# Designing an antibody Fv against UPF0102 protein EDC39_11525

Our target, the bacterial UPF0102 protein EDC39_11525: MSPHERQTLGSWGERMAAAYLRQKGLRILCTNYRTPVGEIDLVARNRRHLVFVEVKTRRGTGYGSPQEAVGSRKQRQIIRAAQWYINDRGASGLQPRFDVVAVLRFGDGARIEHIENAFGLPA

Our starting Fv, numbered sequentially along each chain: VH: EVQLVQSGAEVKKPGASVKVSCKASGYTFTDYNMHWVRQAPGQGLEWIGYINPEYGSATYARKFQGRVTMTADTSTSTVYMELSSLRSEDTAVYYCARIRRGQLGALAYWGQGTLVTVSS VL: DVQVTQSPSSLSASVGDRVTITCRSSQSLEYAGLGKPSSWYLHKPGKAPQLLIYEASKRASGVPDRFSGSGSGTDFTLTISSLQPEDFATYYCQQYLLNYFTFGQGTKVEIK

In silico complex, binder last:
Amino acid sequence: MSPHERQTLGSWGERMAAAYLRQKGLRILCTNYRTPVGEIDLVARNRRHLVFVEVKTRRGTGYGSPQEAVGSRKQRQIIRAAQWYINDRGASGLQPRFDVVAVLRFGDGARIEHIENAFGLPA
Amino acid sequence: EVQLVQSGAEVKKPGASVKVSCKASGYTFTDYNMHWVRQAPGQGLEWIGYINPEYGSATYARKFQGRVTMTADTSTSTVYMELSSLRSEDTAVYYCARIRRGQLGALAYWGQGTLVTVSS
Amino acid sequence: DVQVTQSPSSLSASVGDRVTITCRSSQSLEYAGLGKPSSWYLHKPGKAPQLLIYEASKRASGVPDRFSGSGSGTDFTLTISSLQPEDFATYYCQQYLLNYFTFGQGTKVEIK
Repeated sequence: MSPHERQTLGSWGERMAAAYLRQKGLRILCTNYRTPVGEIDLVARNRRHLVFVEVKTRRGTGYGSPQEAVGSRKQRQIIRAAQWYINDRGASGLQPRFDVVAVLRFGDGARIEHIENAFGLPA
Repeated sequence: EVQLVQSGAEVKKPGASVKVSCKASGYTFTDYNMHWVRQAPGQGLEWIGYINPEYGSATYARKFQGRVTMTADTSTSTVYMELSSLRSEDTAVYYCARIRRGQLGALAYWGQGTLVTVSS
Repeated sequence: DVQVTQSPSSLSASVGDRVTITCRSSQSLEYAGLGKPSSWYLHKPGKAPQLLIYEASKRASGVPDRFSGSGSGTDFTLTISSLQPEDFATYYCQQYLLNYFTFGQGTKVEIK
């Protein structure tokens, strides 16, 4: 029996992103937080921010950039999901922030790009 | 049957502090934020903030930042709101309130209110 | 911060009248048609506020069907289709955006 996570490149990417964020000094509050309007991949914090993280994972040959844009429809979905999170759990006096972590898998390795403040509420 | 029972009326002088309690029953206390809202005589409703009783962490409206402190005691299922440096315009009825699970941004349960009077 | 303005600030009406109250926020409160974080409350002196409408158009438990809400974006409306004697009160809209709750200034509905 080898329940290796062949099906969940996304699951692996989220674990890599979480580890990276911890190394950067953020505390992971929860993973895969479900709301009526969608799921938030990671919720994290530091001293000033409550950080909602979208994780984008893909396979590659190890040569390409892991950068991947989040479209405006997905950005709105993430913002709405954050409203539900705060409705349920509170913001703890922290300023909400929306980050993207892009993870490129190649072999056993990963390349990670973290985009702080990747998007916010429309003006 | 969610119930929010608040402490009794208070009379205070300007410059003092007041601490209002809200005892919760009928649900798991730590599962929900507790909000505070006030109404001064002749004025509208005014949101003060909320506390997450699981962590004891709060978010305050900008107007009250620096003068309000919210705390929670999980052993008694009670939330406290303390307002310092009282002025006559802080005379109001103070309410605790809670959302209903599955409703976005709506205060479905309310305490009976606590009248705080600030008079010289 | 989100600013919320109700209109009118007061009105006089008779039992049986149709009453409309409007609420405008300084920012849009919906994204892609999911969730509309606008609520309406009834408040009478000496009583706690009562939730009437949540998410712009959903009636709270036990609220009579003469109360209805509508709207999207920045503009929201509470309608009382046939005013009853118990409906003379002050009505508040309330907006929720991320970590802030903001009440409108209120609309007092008085007997004519």

Every structure and binding effect here was inferred by computation, not measured.

## 1. Light-chain E55I/L97V

We began with light-chain E55I/L97V, which ranked far lower than our baseline, the starting Fv. E55 had only grazed target W84, and L97 target Q83. Those slight contacts did not explain the drop, and the new complex could not be modelled reliably.

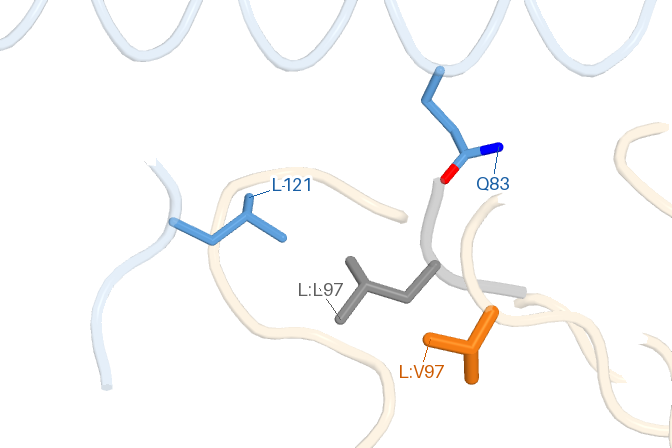
Light-chain L97V near target Q83 and L121, with the old side chain gray, the new one orange and target residues blue. Each close-up shows one of several predicted models, with close polar atoms joined by dashes; the text goes by what most predictions agree on, which may be fewer bonds.

## 2. Heavy-chain Y50W/Q103I

Predicted binding was sharply reduced with heavy-chain Y50W/Q103I. Y50 had rested against target G90 and hydrogen-bonded to the A91 backbone, while the backbone of Q103 bonded to target N87. No dependable pose emerged. Tryptophan's bulk and missing hydroxyl may have mattered, as may isoleucine's branching.

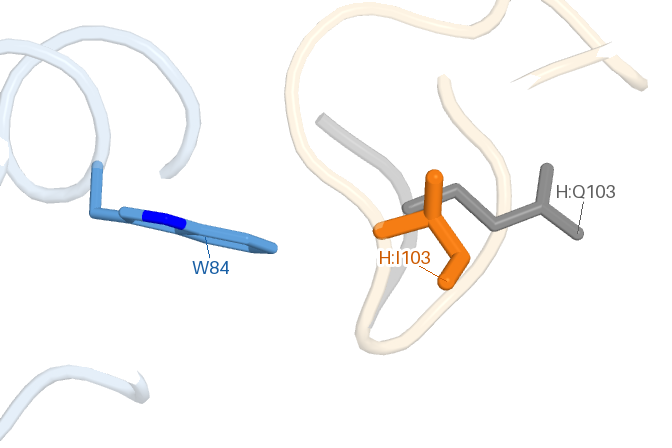
Heavy-chain Q103I near target W84, overlaid on the baseline pose.

## 3. Light-chain A32Y/L98Y

Light-chain A32Y/L98Y came out far behind in the prediction. A32 had no steady partner, but L98 had nestled among target Q83, I86, P96 and L121. Perhaps that largely nonpolar patch disfavored a bigger, hydroxyl-bearing side chain, though the new placement was too uncertain to tell.

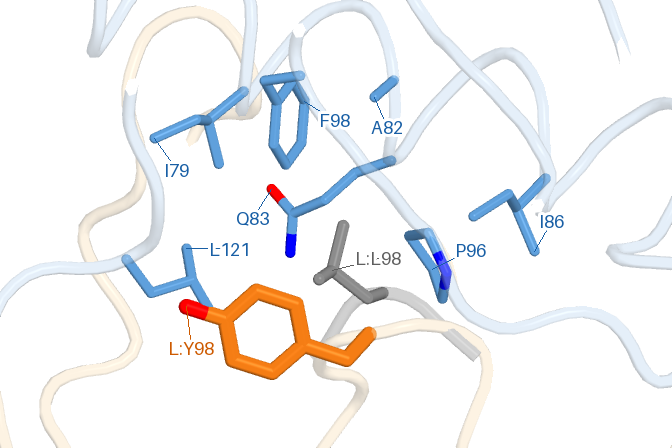
Light-chain L98Y among target Q83, I86, P96 and L121, overlaid on the baseline pose.

## 4. Heavy-chain Y55F/S57Q

Over in CDR-H2, heavy-chain Y55F/S57Q scored far below the baseline. Y55 had hydrogen-bonded to target R89, and S57 to target S92. Removing a hydroxyl and lengthening a short polar side chain could have disturbed both bonds, but we had no trustworthy structure to check.

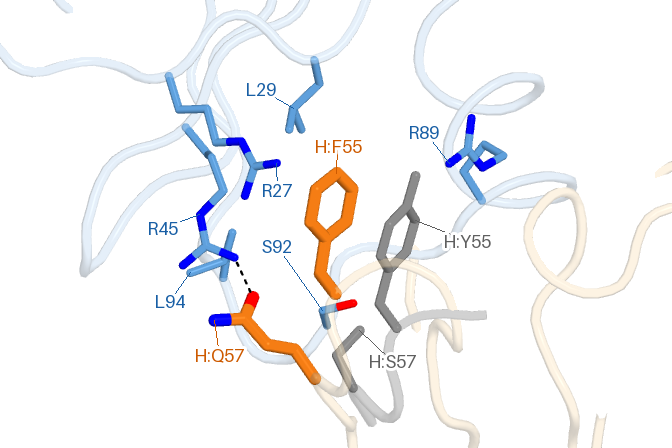
Heavy-chain Y55F/S57Q with target residues including R89, S92 and L94.

## 5. Light-chain L29D/Y96F

With light-chain L29D/Y96F, predicted binding improved, and this design became the baseline. Position 29 had no steady contact before or after. At 96, phenylalanine gave up tyrosine's hydrogen bonds to the backbone of target Q83 and N87, but still packed against both and added I86. Light-chain L34 also lost its backbone bond to target R80. So ring packing may have mattered more than the hydroxyl, although we could not separate the mutations.

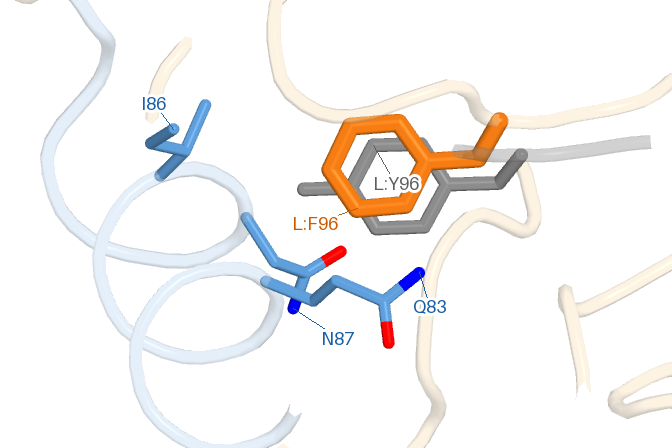
Light-chain Y96F beside target Q83, I86 and N87.

## 6. Heavy-chain L104S / light-chain L98G

Heavy-chain L104S with light-chain L98G ranked far lower than the new baseline. L104 had covered target Q83, W84 and N87, and L98 the neighboring patch around I86 and P96. Shrinking both leucines presumably stripped away central packing, and no convincing pose remained.

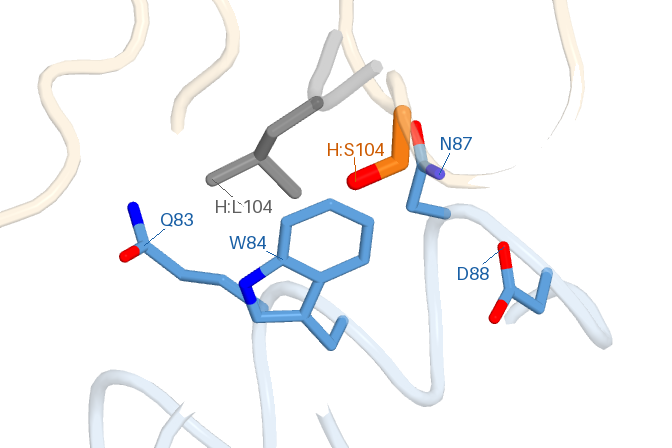
Heavy-chain L104S near target Q83, W84 and N87, overlaid on the baseline pose.

## 7. Heavy-chain Q103Y / light-chain G33E

Pairing heavy-chain Q103Y with light-chain G33E greatly reduced predicted binding. E33 packed against target R76, which glycine had only brushed, but Y103 lost the backbone hydrogen bond to target N87. Heavy-chain Y55 and L104 also let go of target R89 and Q83, respectively. Those losses may have outweighed the gain.

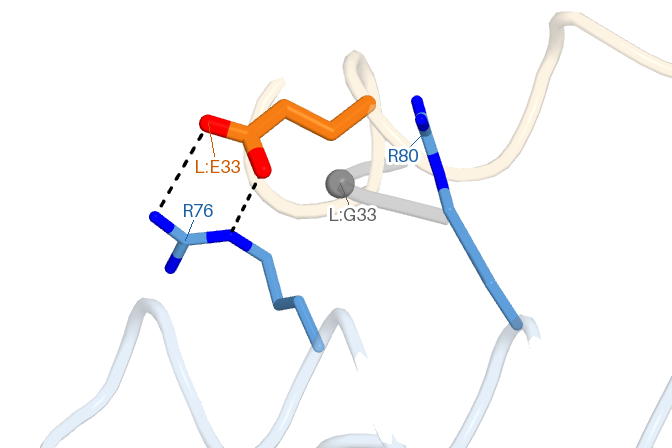
Light-chain G33E with target R76 and R80.

## 8. Heavy-chain Q103Y / light-chain L34E

Heavy-chain Q103Y, now with light-chain L34E, scored below the baseline. Again the bond to target N87 disappeared, while E34 traded packing on target I79 for a faint touch of R80. New contacts from light-chain Q27, Y31 and L98 apparently did not compensate.

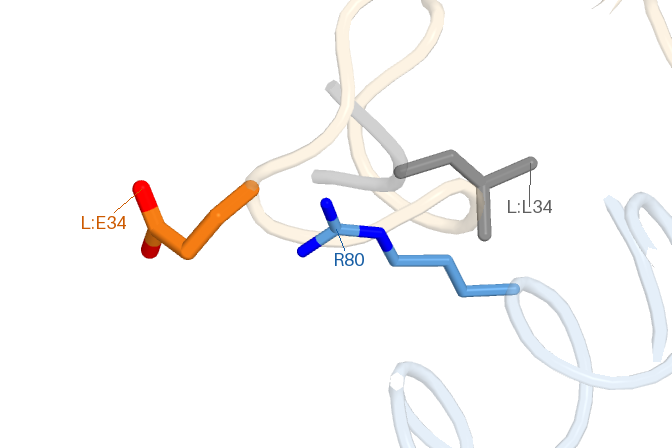
Light-chain L34E near target R80, with the old binder overlaid on the new pose.

## 9. Heavy-chain I99Q/L104Q

In CDR-H3, heavy-chain I99Q/L104Q fell far behind in the prediction. I99 had only skimmed target N87 and D88, whereas L104 had leaned on the helix around target W84. Polar amides may have suited that surface poorly, though the complex was too uncertain to inspect.

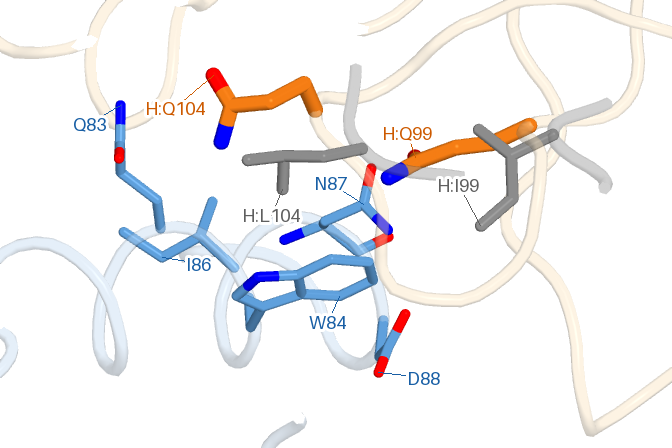
Heavy-chain I99Q/L104Q near target W84, N87 and D88, overlaid on the baseline pose.

## 10. Heavy-chain Q103W / light-chain L98W

Heavy-chain Q103W plus light-chain L98W ranked lower. W98 reached target I79, A82 and F98, and gains elsewhere included a salt bridge from heavy-chain R101 to target D88. But W103 lost the bond to target N87, heavy-chain Y55 released target R89, and light-chain positions 98 and 99 left target P96. Broader reach, it seemed, could not replace those contacts.

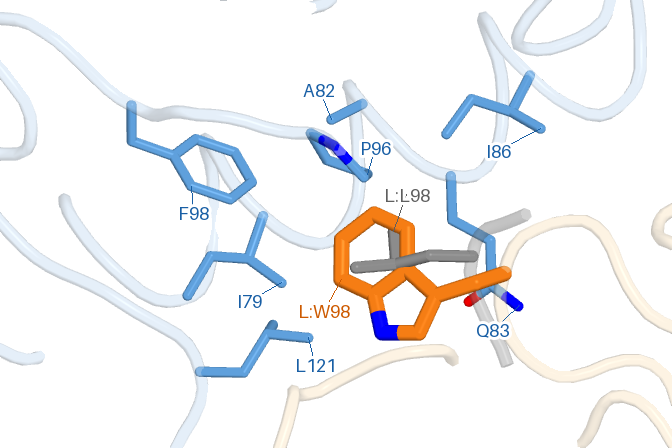
Light-chain L98W among target I79, A82, I86, P96 and F98.

## 11. Heavy-chain T59Y / light-chain F96Q

Heavy-chain T59Y with light-chain F96Q scored far below the baseline. Y59 lay against target G93 instead of hydrogen-bonding to its backbone, and neighboring CDR-H2 contacts rearranged. Q96 scarcely reached target Q83, I86 and N87, suggesting that a flexible amide was a poor substitute for the ring.

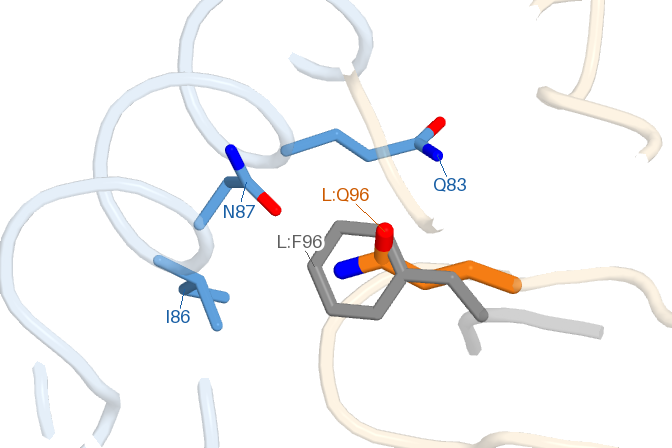
Light-chain F96Q beside target Q83, I86 and N87.

## 12. Heavy-chain N33L / light-chain N99T

Heavy-chain N33L with light-chain N99T came out ahead in the prediction and became the baseline. L33 exchanged a hydrogen bond to the target N87 backbone for packing on R89 and G90. T99 loosened its contact with target P96, while light-chain G35 gained a backbone bond to target R80 and light-chain L98 reached target F98. Leucine plausibly suited the exposed glycine and arginine's aliphatic stem, but neither mutation was tested alone.

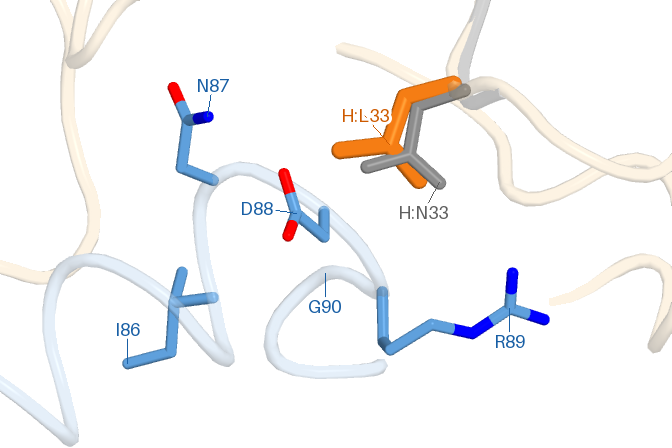
Heavy-chain N33L near target N87, R89 and G90.

## 13. Light-chain Y31F/G35F

Predicted binding was essentially unchanged by light-chain Y31F/G35F, so the baseline stayed. F31 kept its packing on target L121 and P122 without the hydroxyl. F35 swapped the backbone bond to target R80 for packing on I79 and Q83, while light-chain L34 picked up a bond to R80, perhaps balancing the exchange.

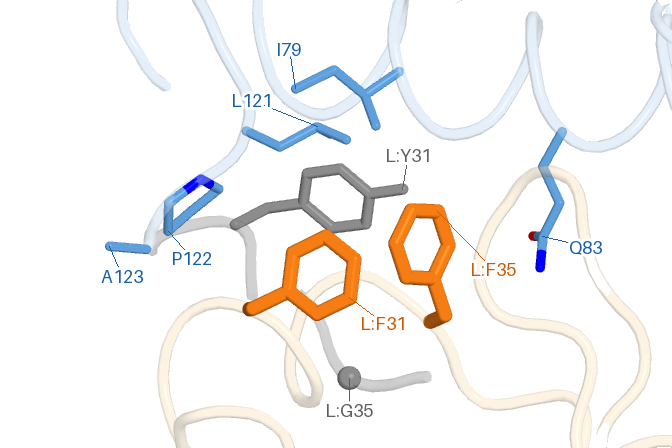
Light-chain Y31F/G35F with target I79, Q83, L121 and P122.

## 14. Heavy-chain S57G / light-chain L34E

Heavy-chain S57G with light-chain L34E ranked about level and was not kept. Glycine lost serine's hydrogen bond to target S92. E34 replaced packing on target I79 and R80 with a backbone bond to R80. Neither original side chain appeared essential here.

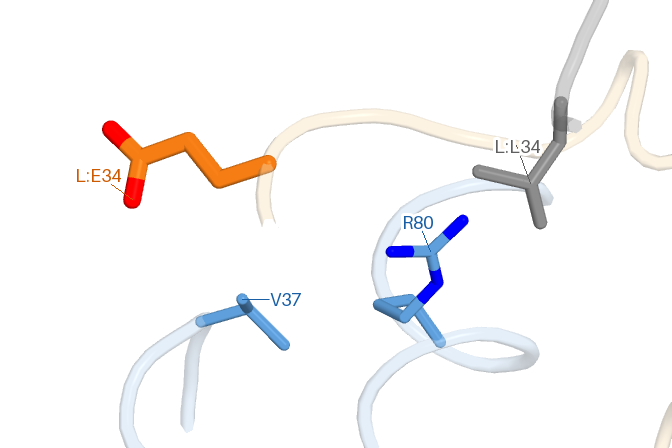
Light-chain L34E with target V37 and R80, the old binder overlaid on the new pose.

## 15. Light-chain L34E/G35F

Light-chain L34E/G35F scored roughly even, leaving the baseline in place. E34 only grazed the target, but F35 packed along target R76, I79 and R80 and made a backbone bond to Q83. The ring may have covered for the missing leucine.

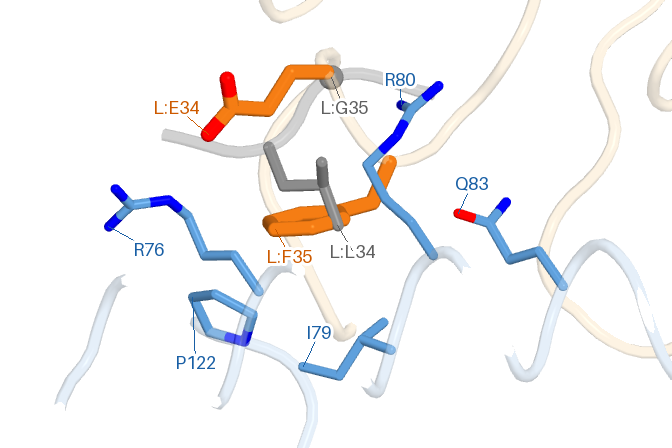
Light-chain L34E/G35F near target R76, I79, R80 and Q83.

## 16. Heavy-chain A58T / light-chain Y31F

Heavy-chain A58T with light-chain Y31F left predicted binding about unchanged and was not carried forward. T58 kept the hydrogen bond to target G93, understandably, since it ran backbone to backbone. F31 shifted from target L121 and P122 to I79, F98 and G120, another nonpolar surface.

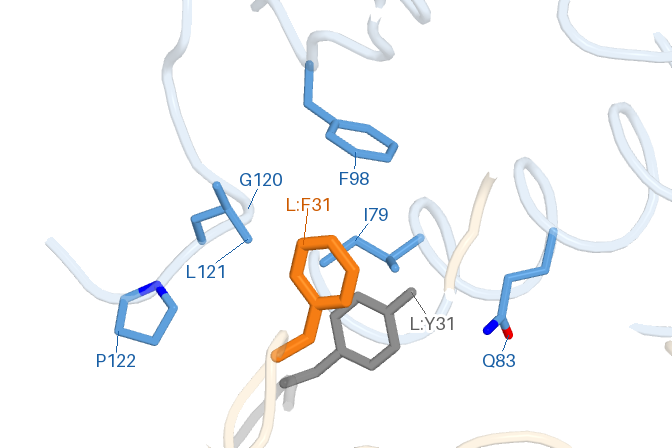
Light-chain Y31F with target I79, F98, G120, L121 and P122.

## 17. Heavy-chain L33F / light-chain D29S

Heavy-chain L33F with light-chain D29S ranked far lower than the baseline. L33 had fitted against target R89 and G90, while D29 had no steady contact. The ring may have been too bulky, but without a reliable pose we could not exclude an indirect effect of D29S.

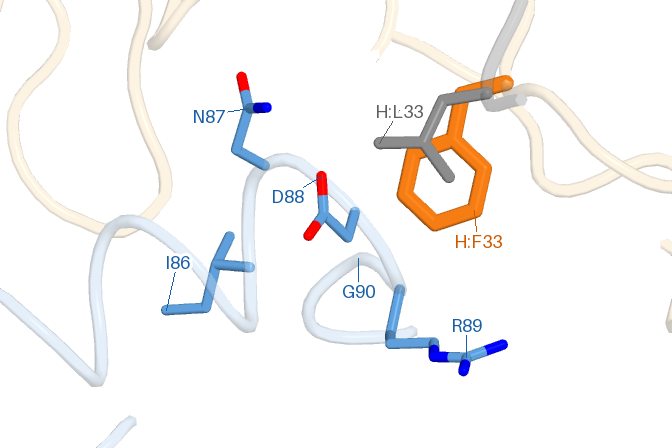
Heavy-chain L33F with target N87, R89 and G90.

## What the predictions favored

The best was design 12, carrying heavy-chain N33L and light-chain L29D/Y96F/N99T. It ranked far higher than the start, with a confidently predicted interface.

Its sequence: VH: EVQLVQSGAEVKKPGASVKVSCKASGYTFTDYLMHWVRQAPGQGLEWIGYINPEYGSATYARKFQGRVTMTADTSTSTVYMELSSLRSEDTAVYYCARIRRGQLGALAYWGQGTLVTVSS VL: DVQVTQSPSSLSASVGDRVTITCRSSQSDEYAGLGKPSSWYLHKPGKAPQLLIYEASKRASGVPDRFSGSGSGTDFTLTISSLQPEDFATYYCQQFLLTYFTFGQGTKVEIK

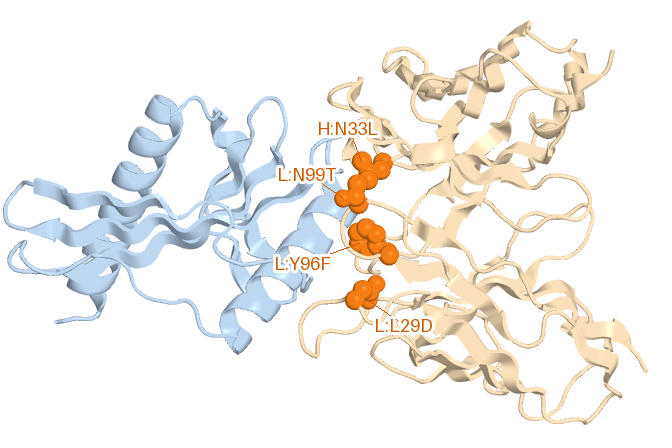
The final complex, with the target pale blue, the binder pale orange and side chains changed from the start as orange spheres.

So what did this target want? Around its Q83–N87 helix segment, the predictions favored nonpolar packing: phenylalanine at light-chain 96, and leucines at light-chain 98 and heavy-chain 104. They also favored keeping the backbone bonds from heavy-chain Q103 and G105 to target N87.

Along target R89–G93, they favored leucine at heavy-chain 33 beside a polar network: hydrogen bonds from heavy-chain Y50, N52, T59 and the A58 backbone, plus a salt bridge from heavy-chain E54 to target R89. Heavy-chain 57 and 58 and light-chain 31, 34 and 35 tolerated change in some combinations.

Because mutations came in pairs, the warnings remained inferences. The predictions favored avoiding aromatic or branched replacements at heavy-chain 103, a ring at heavy-chain 33, aromatics or glycine at light-chain 98, and small or flexible polar side chains at heavy-chain 104 and light-chain 96.